# Antibody Fv substitutions at the interface with a bacterial MmcQ/YjbR family DNA-binding protein

Target, a bacterial MmcQ/YjbR family DNA-binding protein: MTLLQDVLDHARRLPGVREDFPFDFETLTLKVGGKIFLLTSLRADPVRLNLKCDPERALELRARYPDHVLPGYHMNKRHWNTLVLDGTLPRALVEELIDHSYARVLAGLPRRVRAALARGVEEGEAE

Starting Fv, with the heavy (HC) and light (LC) chains each numbered sequentially: VH: EVQLVQSGAEVKKPGSSVKVSCKASGGTSRIPHLSWVRQAPGQGLEWMGGINLILDYTNYAQKFQGRVTITADESTSTAYMELSSLRSEDTAVYYCARIQYGFDPIFESWGQGTLVTVSS VL: NFMLTQPHSVSESPGKTVTISCTRSSGRFRNLDFYWYQQRPGSAPTTVIYRKNERPSGVPDRFSGSIDSSSNSASLTISGLKTEDEADYYCQSLDYSSQEEVFGGGTKLTVL

The predicted pose of the binder on its target:
């Protein structure tokens, strides 16, 4: 099982996660409450994973891993990182950053949508 | 296949603005992520900026910051690039290009180009 | 920001092989993905190589890409040259620090 498959399996186990391909058939997105928290290309080599991150933490991660944690490609670089998954970043760190992205997106959802996700019922699209 | 159709050629005076349109058509023709690239006569390609409609994000090349505005209207599948304070060196063909989103800067489909001529 | 430098022109005879270089001016190639575009006169560019050496549908396998990290460069190689290959060729890569798409200056290929 590839590193990408492993971290995607981790992300899919998070509550209320849905898959979508809003760009093209090769760009996977994972959403919670209708909002994207993970984007990756299924064919890139090395795989690149985009995750939302607190701005201060994003800067710290980029300084610590300058070749593997980059400003998000064509997304708000204050809030998004691009991770290069060539085997250098520990799997546990990648999974933690997935959890972090999920939590950041979840926290930004409308209260109604968050409440429905807590009950195990998926709401439609949220703003 | 997505096709990108741009507005027609324009002749402009220095100091004015131009707004070029780019309409996507075809079966699966959203414009999720689109860039603008220009080419002055006899010169190379120059990236101006792009818009990501899925993440609601717009990015501009430093050279054009403050003069270029990129917008889109999802209801008509049309993107726009407006360049202000035009100068003679802005005479160029302006292309829109669809980016395959997947963190790959691939300009997958290109519009036919729009010639903008800036002359006194 | 970095710059991508290409030779201004190259020429070669039909049936032969040509290589067009693209050299990054600064920084390391930590992103090994390069993109190559073909532009014929009066036409929009089209992609011939993406990432390292992937071809879009319809691009013949005589077009190939490679990367030489020791010289901080990428190359487009066209074997079995045909007269229809006569065009301008541009390399492109992403500057992650600025988030800008960087194009090379272009190379005019003449097939004699």
């Amino acid at each position: 099982m590839t590193l990408l498959q492993d971290v995607l399996d981790h992300a899919r186990r998070l509550p209320g996660v849905r898959e979508d391909f809003p760009f093209d058939f090769e760009t996977l997105t994972l959403k919670v409450g209708g909002k994207i928290f993970l984007l990756t290309s299924l064919r890139a080599d090395p795989v690149r994973l985009n995750l939302k991150c607190d701005p201060e933490r994003a800067l710290e991660l980029r300084a610590r891993y300058p070749d593997h944690v980059l400003p998000g490609y064509h997304m708000n670089k204050r809030h998004w990182n691009t991770l290069v998954l060539d085997g250098t970043l520990p799997r546990a760190l990648v999974e933690e950053l997935i959890d972090h992205s999920y939590a950041r997106v979840l926290a930004g959802l409308p209260r109604r949508v968050r409440a429905a996700l807590a009950r195990g019922v998926e709401e439609g699209e949220a703003e | 296949e997505v096709q990108l159709v741009q507005s027609g050629a324009e002749v402009k005076k220095p100091g004015s603005s131009v707004k070029v349109s780019c309409k996507a058509s075809g079966g699966t023709s959203r414009i999720p992520h689109l860039s603008w690239v220009r080419q002055a006569p006899g010169q190379g390609l120059e990236w101006m900026g792009g818009i990501n409609l899925i993440l609601d994000y717009t990015n501009y090349a430093q050279k054009f910051q403050g003069r270029v505005t990129i917008t889109a209207d999802e209801s008509t599948s049309t993107a726009y690039m407006e360049l202000s304070s035009l100068r003679s060196e802005d005479t160029a063909v302006y292309y829109c290009a669809r980016i395959q989103y997947g963190f790959d800067p691939i300009f997958e489909s290109w519009g036919q180009g729009t010639l903008v001529t800036v002359s006194s | 920001n970095f710059m991508l430098t290409q030779p201004h022109s190259v020429s070669e005879s039909p049936g032969k092989t040509v290589t067009i270089s693209c050299t990054r001016s600064s920084g390391r190639f930590r992103n090994l993905d390069f993109y190559w575009y073909q532009q014929r006169p009066g036409s929009a560019p089209t992609t011939v190589i993406y990432r390292k050496n992937e071809r879009p549908s319809g691009v013949p396998d005589r077009f190939s890409g490679s990367i030489d990290s020791s010289s901080n460069s990428a190359s487009l190689t066209i074997s079995g040259l045909k007269t229809e290959d006569e065009a301008d060729y541009y390399c492109q890569s992403l500057d992650y620090s600025s988030q800008e798409e960087v194009f090379g200056g272009g190379t005019k290929l003449t097939v004699l």

All structures and outcomes were computed rather than measured, so every effect on binding is a prediction.

## The surface around target H74 and F23

The first variant combined HC Y57→F with LC Q99→S, and its predicted affinity was lower than that of the starting design, which remained the template. HC F57 kept the tyrosine's packing against target H74, M75 and N76. LC Q99 had hydrogen-bonded to the backbone of target H74, whereas the shorter serine only grazed G72 and H74. That lost reach may explain the result, although HC Y101 also lost contacts with target F23 and T27.

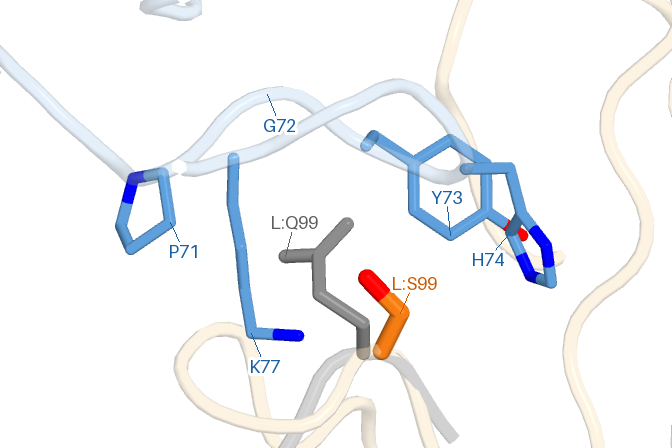
LC Q99→S near target G72, Y73 and H74, with the old side chain in gray, the new one in orange and target residues in blue. Throughout, dashed lines are the polar contacts of just the one model drawn; the text goes by what most predictions agree on, which may be fewer bonds.

With HC N52→M and HC G102→F, predicted binding improved, and this variant became the template. HC M52 exchanged a hydrogen bond to the target H74 backbone for packing against F23 and H74. HC G102 had made only glancing contact, but phenylalanine lay against target F23, T27, L39, H74 and M75, while its backbone hydrogen-bonded to D24 and H74. The binder shifted, bringing HC Y101 against target D24 and E26. Filling a largely nonpolar pocket with an aromatic ring probably helped, though the two substitutions were not separated.

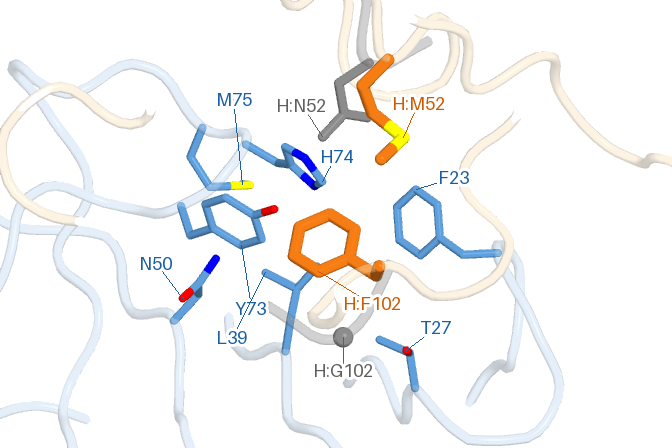
HC G102→F and HC N52→M with target F23, T27, L39, H74 and M75.

## From target E26 to the L39 pocket

HC R30→Q together with LC R51→G was predicted to bind worse and was not retained. HC R30 had no persistent target contact in this template, and glutamine merely brushed F23. LC R51 had formed a salt bridge with target E26 while lying near the positively charged R43. Glycine removed both interactions, suggesting that the salt bridge was worth more than relief from the repulsion.

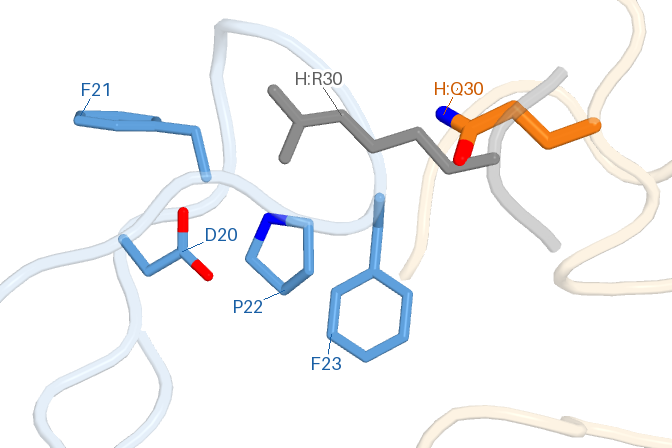
HC R30→Q beside target D20, F21, P22 and F23.

For HC F102→K paired with LC R30→L, predicted affinity fell sharply, leaving the template as it was. LC L30 rested against target D67 just as arginine had. HC K102, however, lost the ring's packing and the backbone hydrogen bonds, and only skimmed target E26, S41 and A44 as the binder moved. HC Y101 also left target D24 and E26. A flexible, charged side chain appeared poorly suited to the nonpolar pocket.

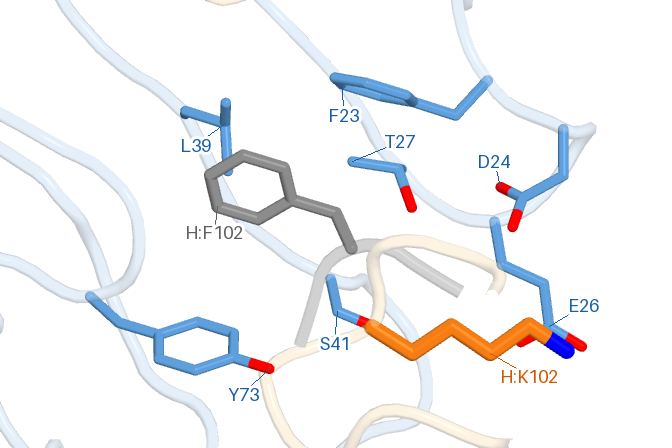
HC F102→K with target F23, D24, E26, T27, L39 and S41.

The variant carrying HC I31→N and HC L55→F had higher predicted affinity and replaced the template. HC I31 had made no lasting contact, whereas N31 formed a backbone-to-backbone hydrogen bond with target F23. Because that bond used no side-chain atoms, any effect of asparagine on it was presumably through loop conformation. HC F55 kept leucine's contacts with target F23 and M75 and also reached I36 and L39, consistent with a larger ring covering more hydrophobic surface. Elsewhere, LC E54 gained a salt bridge with target R43. Either substitution could have contributed.

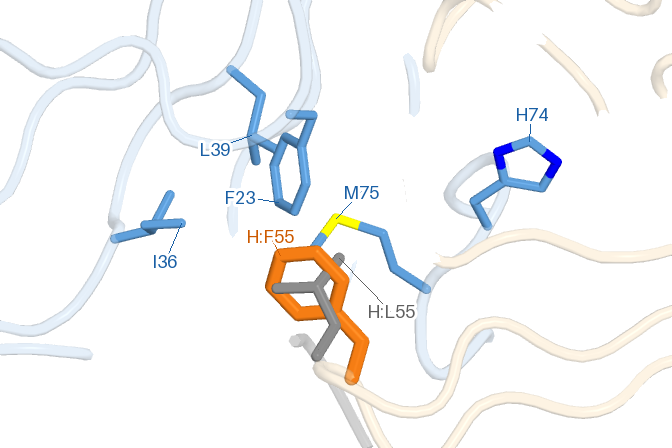
HC L55→F with target F23, I36, L39 and M75.

Introducing HC R30→F and HC F102→S greatly reduced predicted binding, and neither was kept. By this stage HC R30 hydrogen-bonded to the target F21 backbone and lay along P22 and F23, and phenylalanine maintained none of these contacts. HC S102 made only slight contact with target T27, giving up the ring's packing and the backbone bonds. Emptying the pocket was a likely cause, compounded by the loss of the arginine.

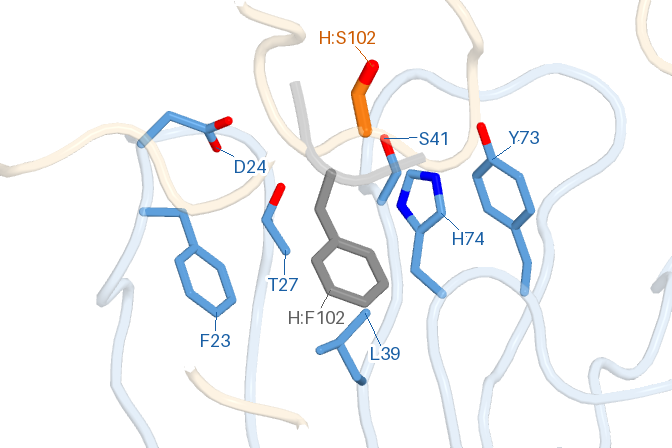
HC F102→S with target F23, D24, T27, L39 and H74.

## The target loops at R43–P46, M75–K77 and F21–F23

Predicted affinity rose with LC F29→L and LC D33→Y, and both were carried into the template. LC position 29 stayed peripheral, with leucine just grazing target D86. LC D33 had been in marginal contact with target D45 and R48, while tyrosine hydrogen-bonded to the R43 backbone and packed against A44 and D45. Its ring and hydroxyl plausibly suited this loop better than a short acid near target D45. Additional packing appeared between LC L32 and target P46, LC R28 and target D67, and HC Y57 and target K77.

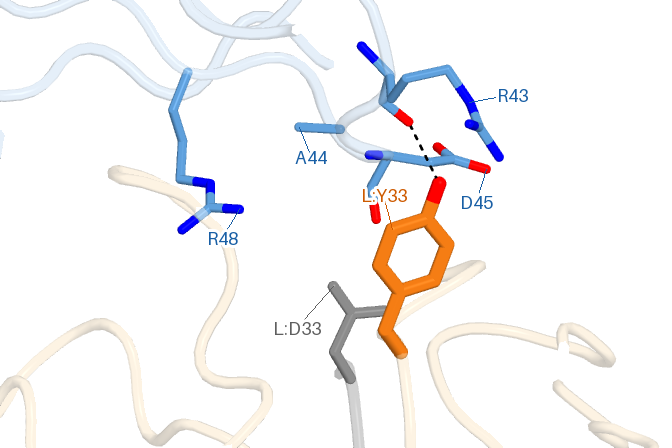
LC D33→Y beside target R43, A44, D45 and R48.

HC F55→Y with LC S97→Y gave lower predicted affinity, so the template stood. LC Y97 gained packing against target P71, where serine had only brushed L70. HC Y55 contacted target I36 and M75 but lost F23 and the backbone hydrogen bond to N76. Nearby, HC D56, Y57 and N59 lost contacts with target N76 or K77. The added hydroxyl may have been awkward on this hydrophobic patch, unsettling the CDR-H2 loop.

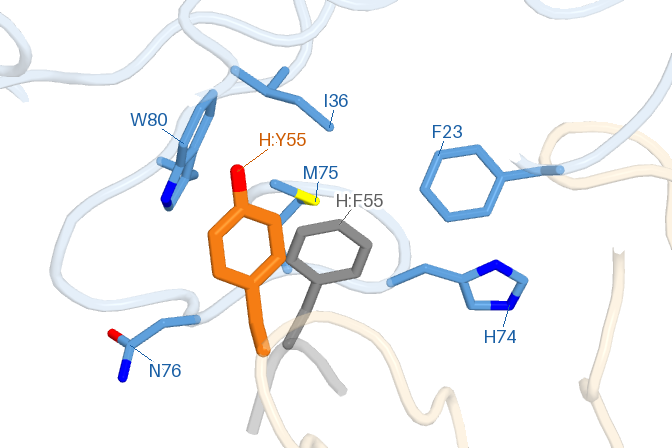
HC F55→Y with target F23, I36, M75 and N76.

When HC R30→F was combined with HC T58→Y, predicted binding was reduced and the variant was set aside. Phenylalanine again failed to replace arginine's contacts with target F21, P22 and F23. HC T58 had lightly touched target K77, and tyrosine found no stable partner. Neighboring CDR-H2 contacts with target N76 and K77 also disappeared. Aromatic bulk seemed to offer little where it did not settle against the target.

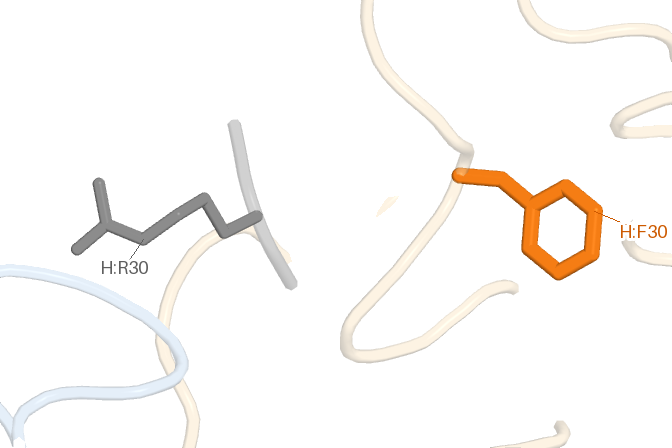
HC R30→F, with the previous binder superimposed on the new pose and no target residue near enough to be drawn.

The pair LC N31→V and LC Y33→D was predicted to bind worse than the template, which was retained. LC V31 added packing against target P46, and the restored LC D33 formed a salt bridge with target R48. In exchange, tyrosine's contacts with target R43, A44 and D45 were lost, as were HC contacts with N76 and K77. This reversal supported a preference for tyrosine at LC position 33, although neither comparison changed that position alone.

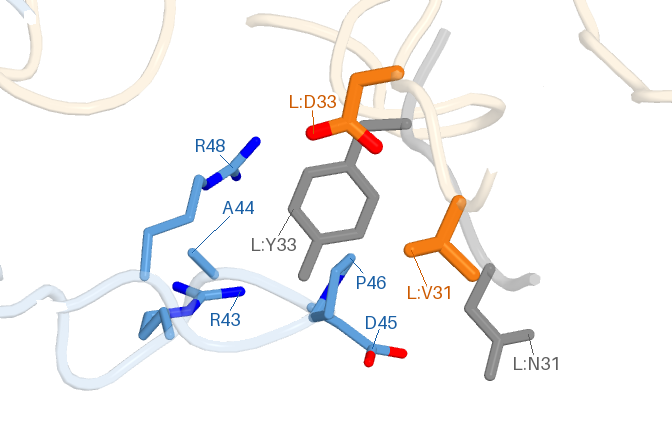
LC Y33→D and LC N31→V with target R43, A44, D45, P46 and R48.

## The central pocket and its flanks

HC Y57→F and HC F102→L together lowered predicted affinity by a large margin and were discarded. HC F57 still lay against target H74 and M75 but no longer K77. HC L102 preserved the backbone hydrogen bonds and packing against target F23, T27 and H74, yet did not reach L39 or M75. Several LC contacts also lapsed. Hydrophobicity alone therefore seemed insufficient at HC position 102, where the ring's size and shape probably mattered, though HC Y57→F may have shared the cost.

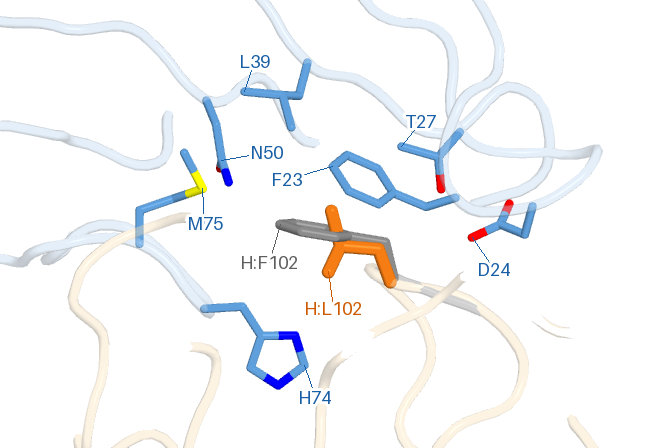
HC F102→L with target F23, T27, L39, H74 and M75.

After LC N31→Y and LC R51→H, predicted affinity fell, and the template was unchanged. LC Y31 packed against target P46 and V84, where asparagine had lacked a stable contact. LC H51, shorter than arginine and mostly neutral, lost the salt bridge with target E26 and the packing against R43. As with glycine at this position, loss of the charge pair was a plausible cause. HC contacts with target N76 and K77 were lost as well.

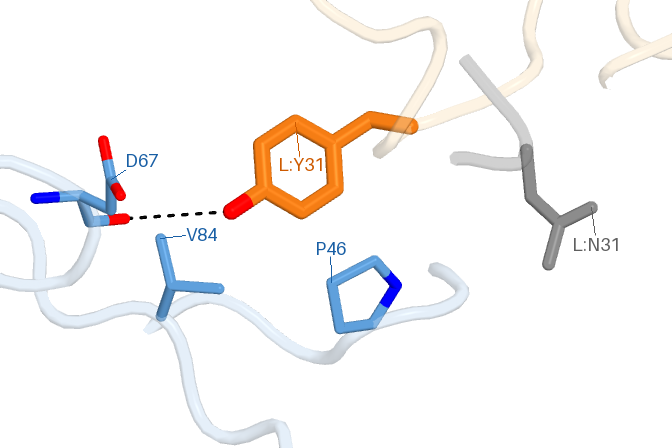
LC N31→Y near target P46, D67 and V84, with the previous binder superimposed on the new pose.

A variant with HC Y57→F and HC Y101→G was predicted to bind far worse and was not carried forward. HC F57 again lost target K77, and other CDR-H2 hydrogen bonds to N76 and K77 went with it. HC Y101 had packed against target D24 and E26, whereas glycine scarcely met D24. Removing the ring probably cost contact surface and may have loosened the CDR-H3 loop beside HC F102, but its share of the decline was not isolated.

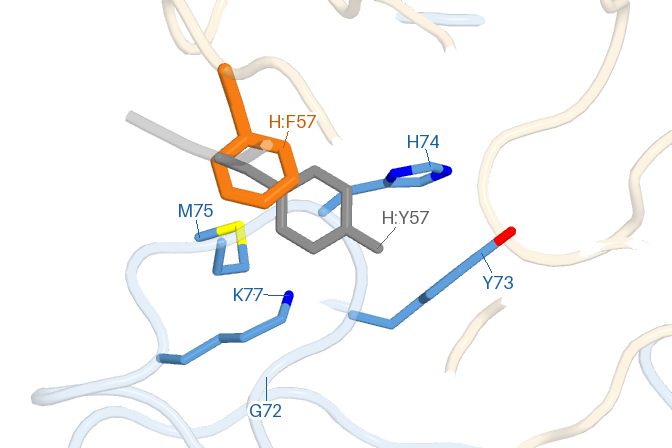
HC Y57→F with target H74, M75 and K77.

## Both sides of target F23

Predicted binding was reduced by HC R30→S with HC F55→L, so the template was kept. HC S30 hydrogen-bonded to the target P22 backbone instead of F21, but lacked arginine's packing along P22 and F23. HC L55 still touched target F23 and M75, while its backbone bond to N76 and neighboring contacts with N76 and K77 were lost. The smaller side chains may have fitted less well. However, similar losses at target N76 and K77 had followed LC-only substitutions, so they could not be assigned specifically to leucine.

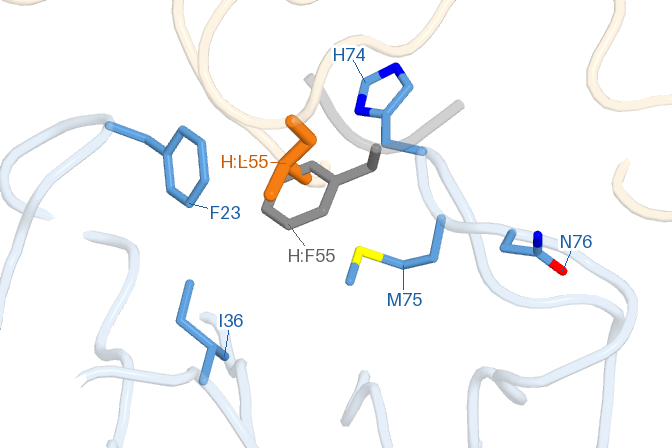
HC F55→L with target F23, I36, M75 and N76.

HC R30→Y combined with LC N31→R had lower predicted affinity and was not adopted. HC Y30 kept contact with target F23 but lost P22 and the hydrogen bond to F21. LC R31 gained a salt bridge with target D45 and packed against D45 and P46, while LC L32 lost P46 and LC R28 lost its packing and salt bridge with D67. The new charge pair apparently did not compensate for the contacts given up on both chains.

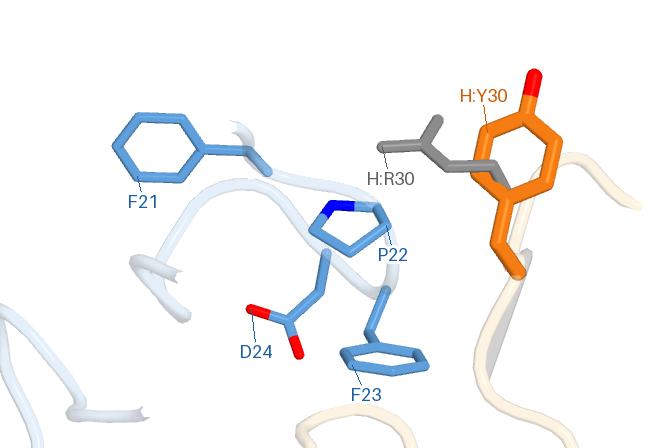
HC R30→Y beside target F21, P22, F23 and D24.

## The complete interface

The best design overall was the template established by LC F29→L and LC D33→Y: VH: EVQLVQSGAEVKKPGSSVKVSCKASGGTSRNPHLSWVRQAPGQGLEWMGGIMLIFDYTNYAQKFQGRVTITADESTSTAYMELSSLRSEDTAVYYCARIQYFFDPIFESWGQGTLVTVSS VL: NFMLTQPHSVSESPGKTVTISCTRSSGRLRNLYFYWYQQRPGSAPTTVIYRKNERPSGVPDRFSGSIDSSSNSASLTISGLKTEDEADYYCQSLDYSSQEEVFGGGTKLTVL

It also carried HC I31→N, N52→M, L55→F and G102→F. Its predicted affinity was much higher than that of the starting Fv, and its interface was modeled with confidence.

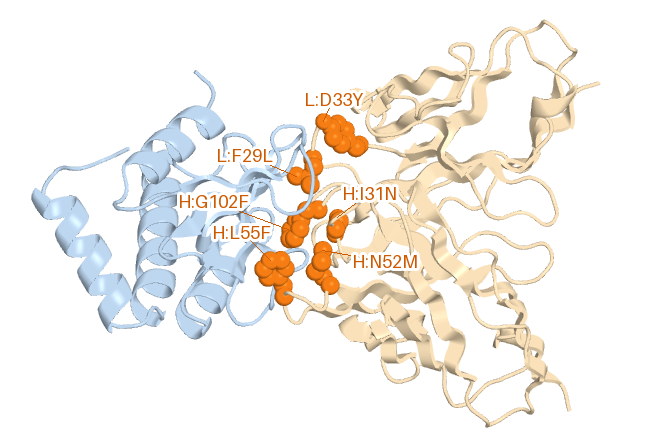
The final complex, with the target in pale blue, the binder in pale orange and side chains that differ from the start as orange spheres.

The predictions favored an aromatic core in CDR-H3. HC F102 occupied the pocket formed by target F23, T27, L39, H74 and M75, with HC Y101 beside it on target D24 and E26. HC F103 covered the adjoining target strands but was never varied. In CDR-H2, the favored designs had phenylalanine at HC position 55, against target F23 and M75, along with HC M52 and Y57 against target H74.

At the rim, the predictions favored side chains that combined packing with a polar interaction: HC R30 along target F21–F23, LC Y33 on target R43–D45, and LC R51 paired with target E26. Because every variant held two substitutions, these preferences remained inferences, best supported at HC position 102.

The changes most clearly to avoid were lysine, serine or leucine at HC position 102 and glycine at HC position 101, all of which accompanied large predicted losses. Variants that replaced HC R30 or LC R51, shortened LC Q99, added a hydroxyl to HC F55 or removed it from HC Y57 were also disfavored. New peripheral contacts from LC positions 31 and 97 never raised predicted affinity when established contacts were lost alongside them.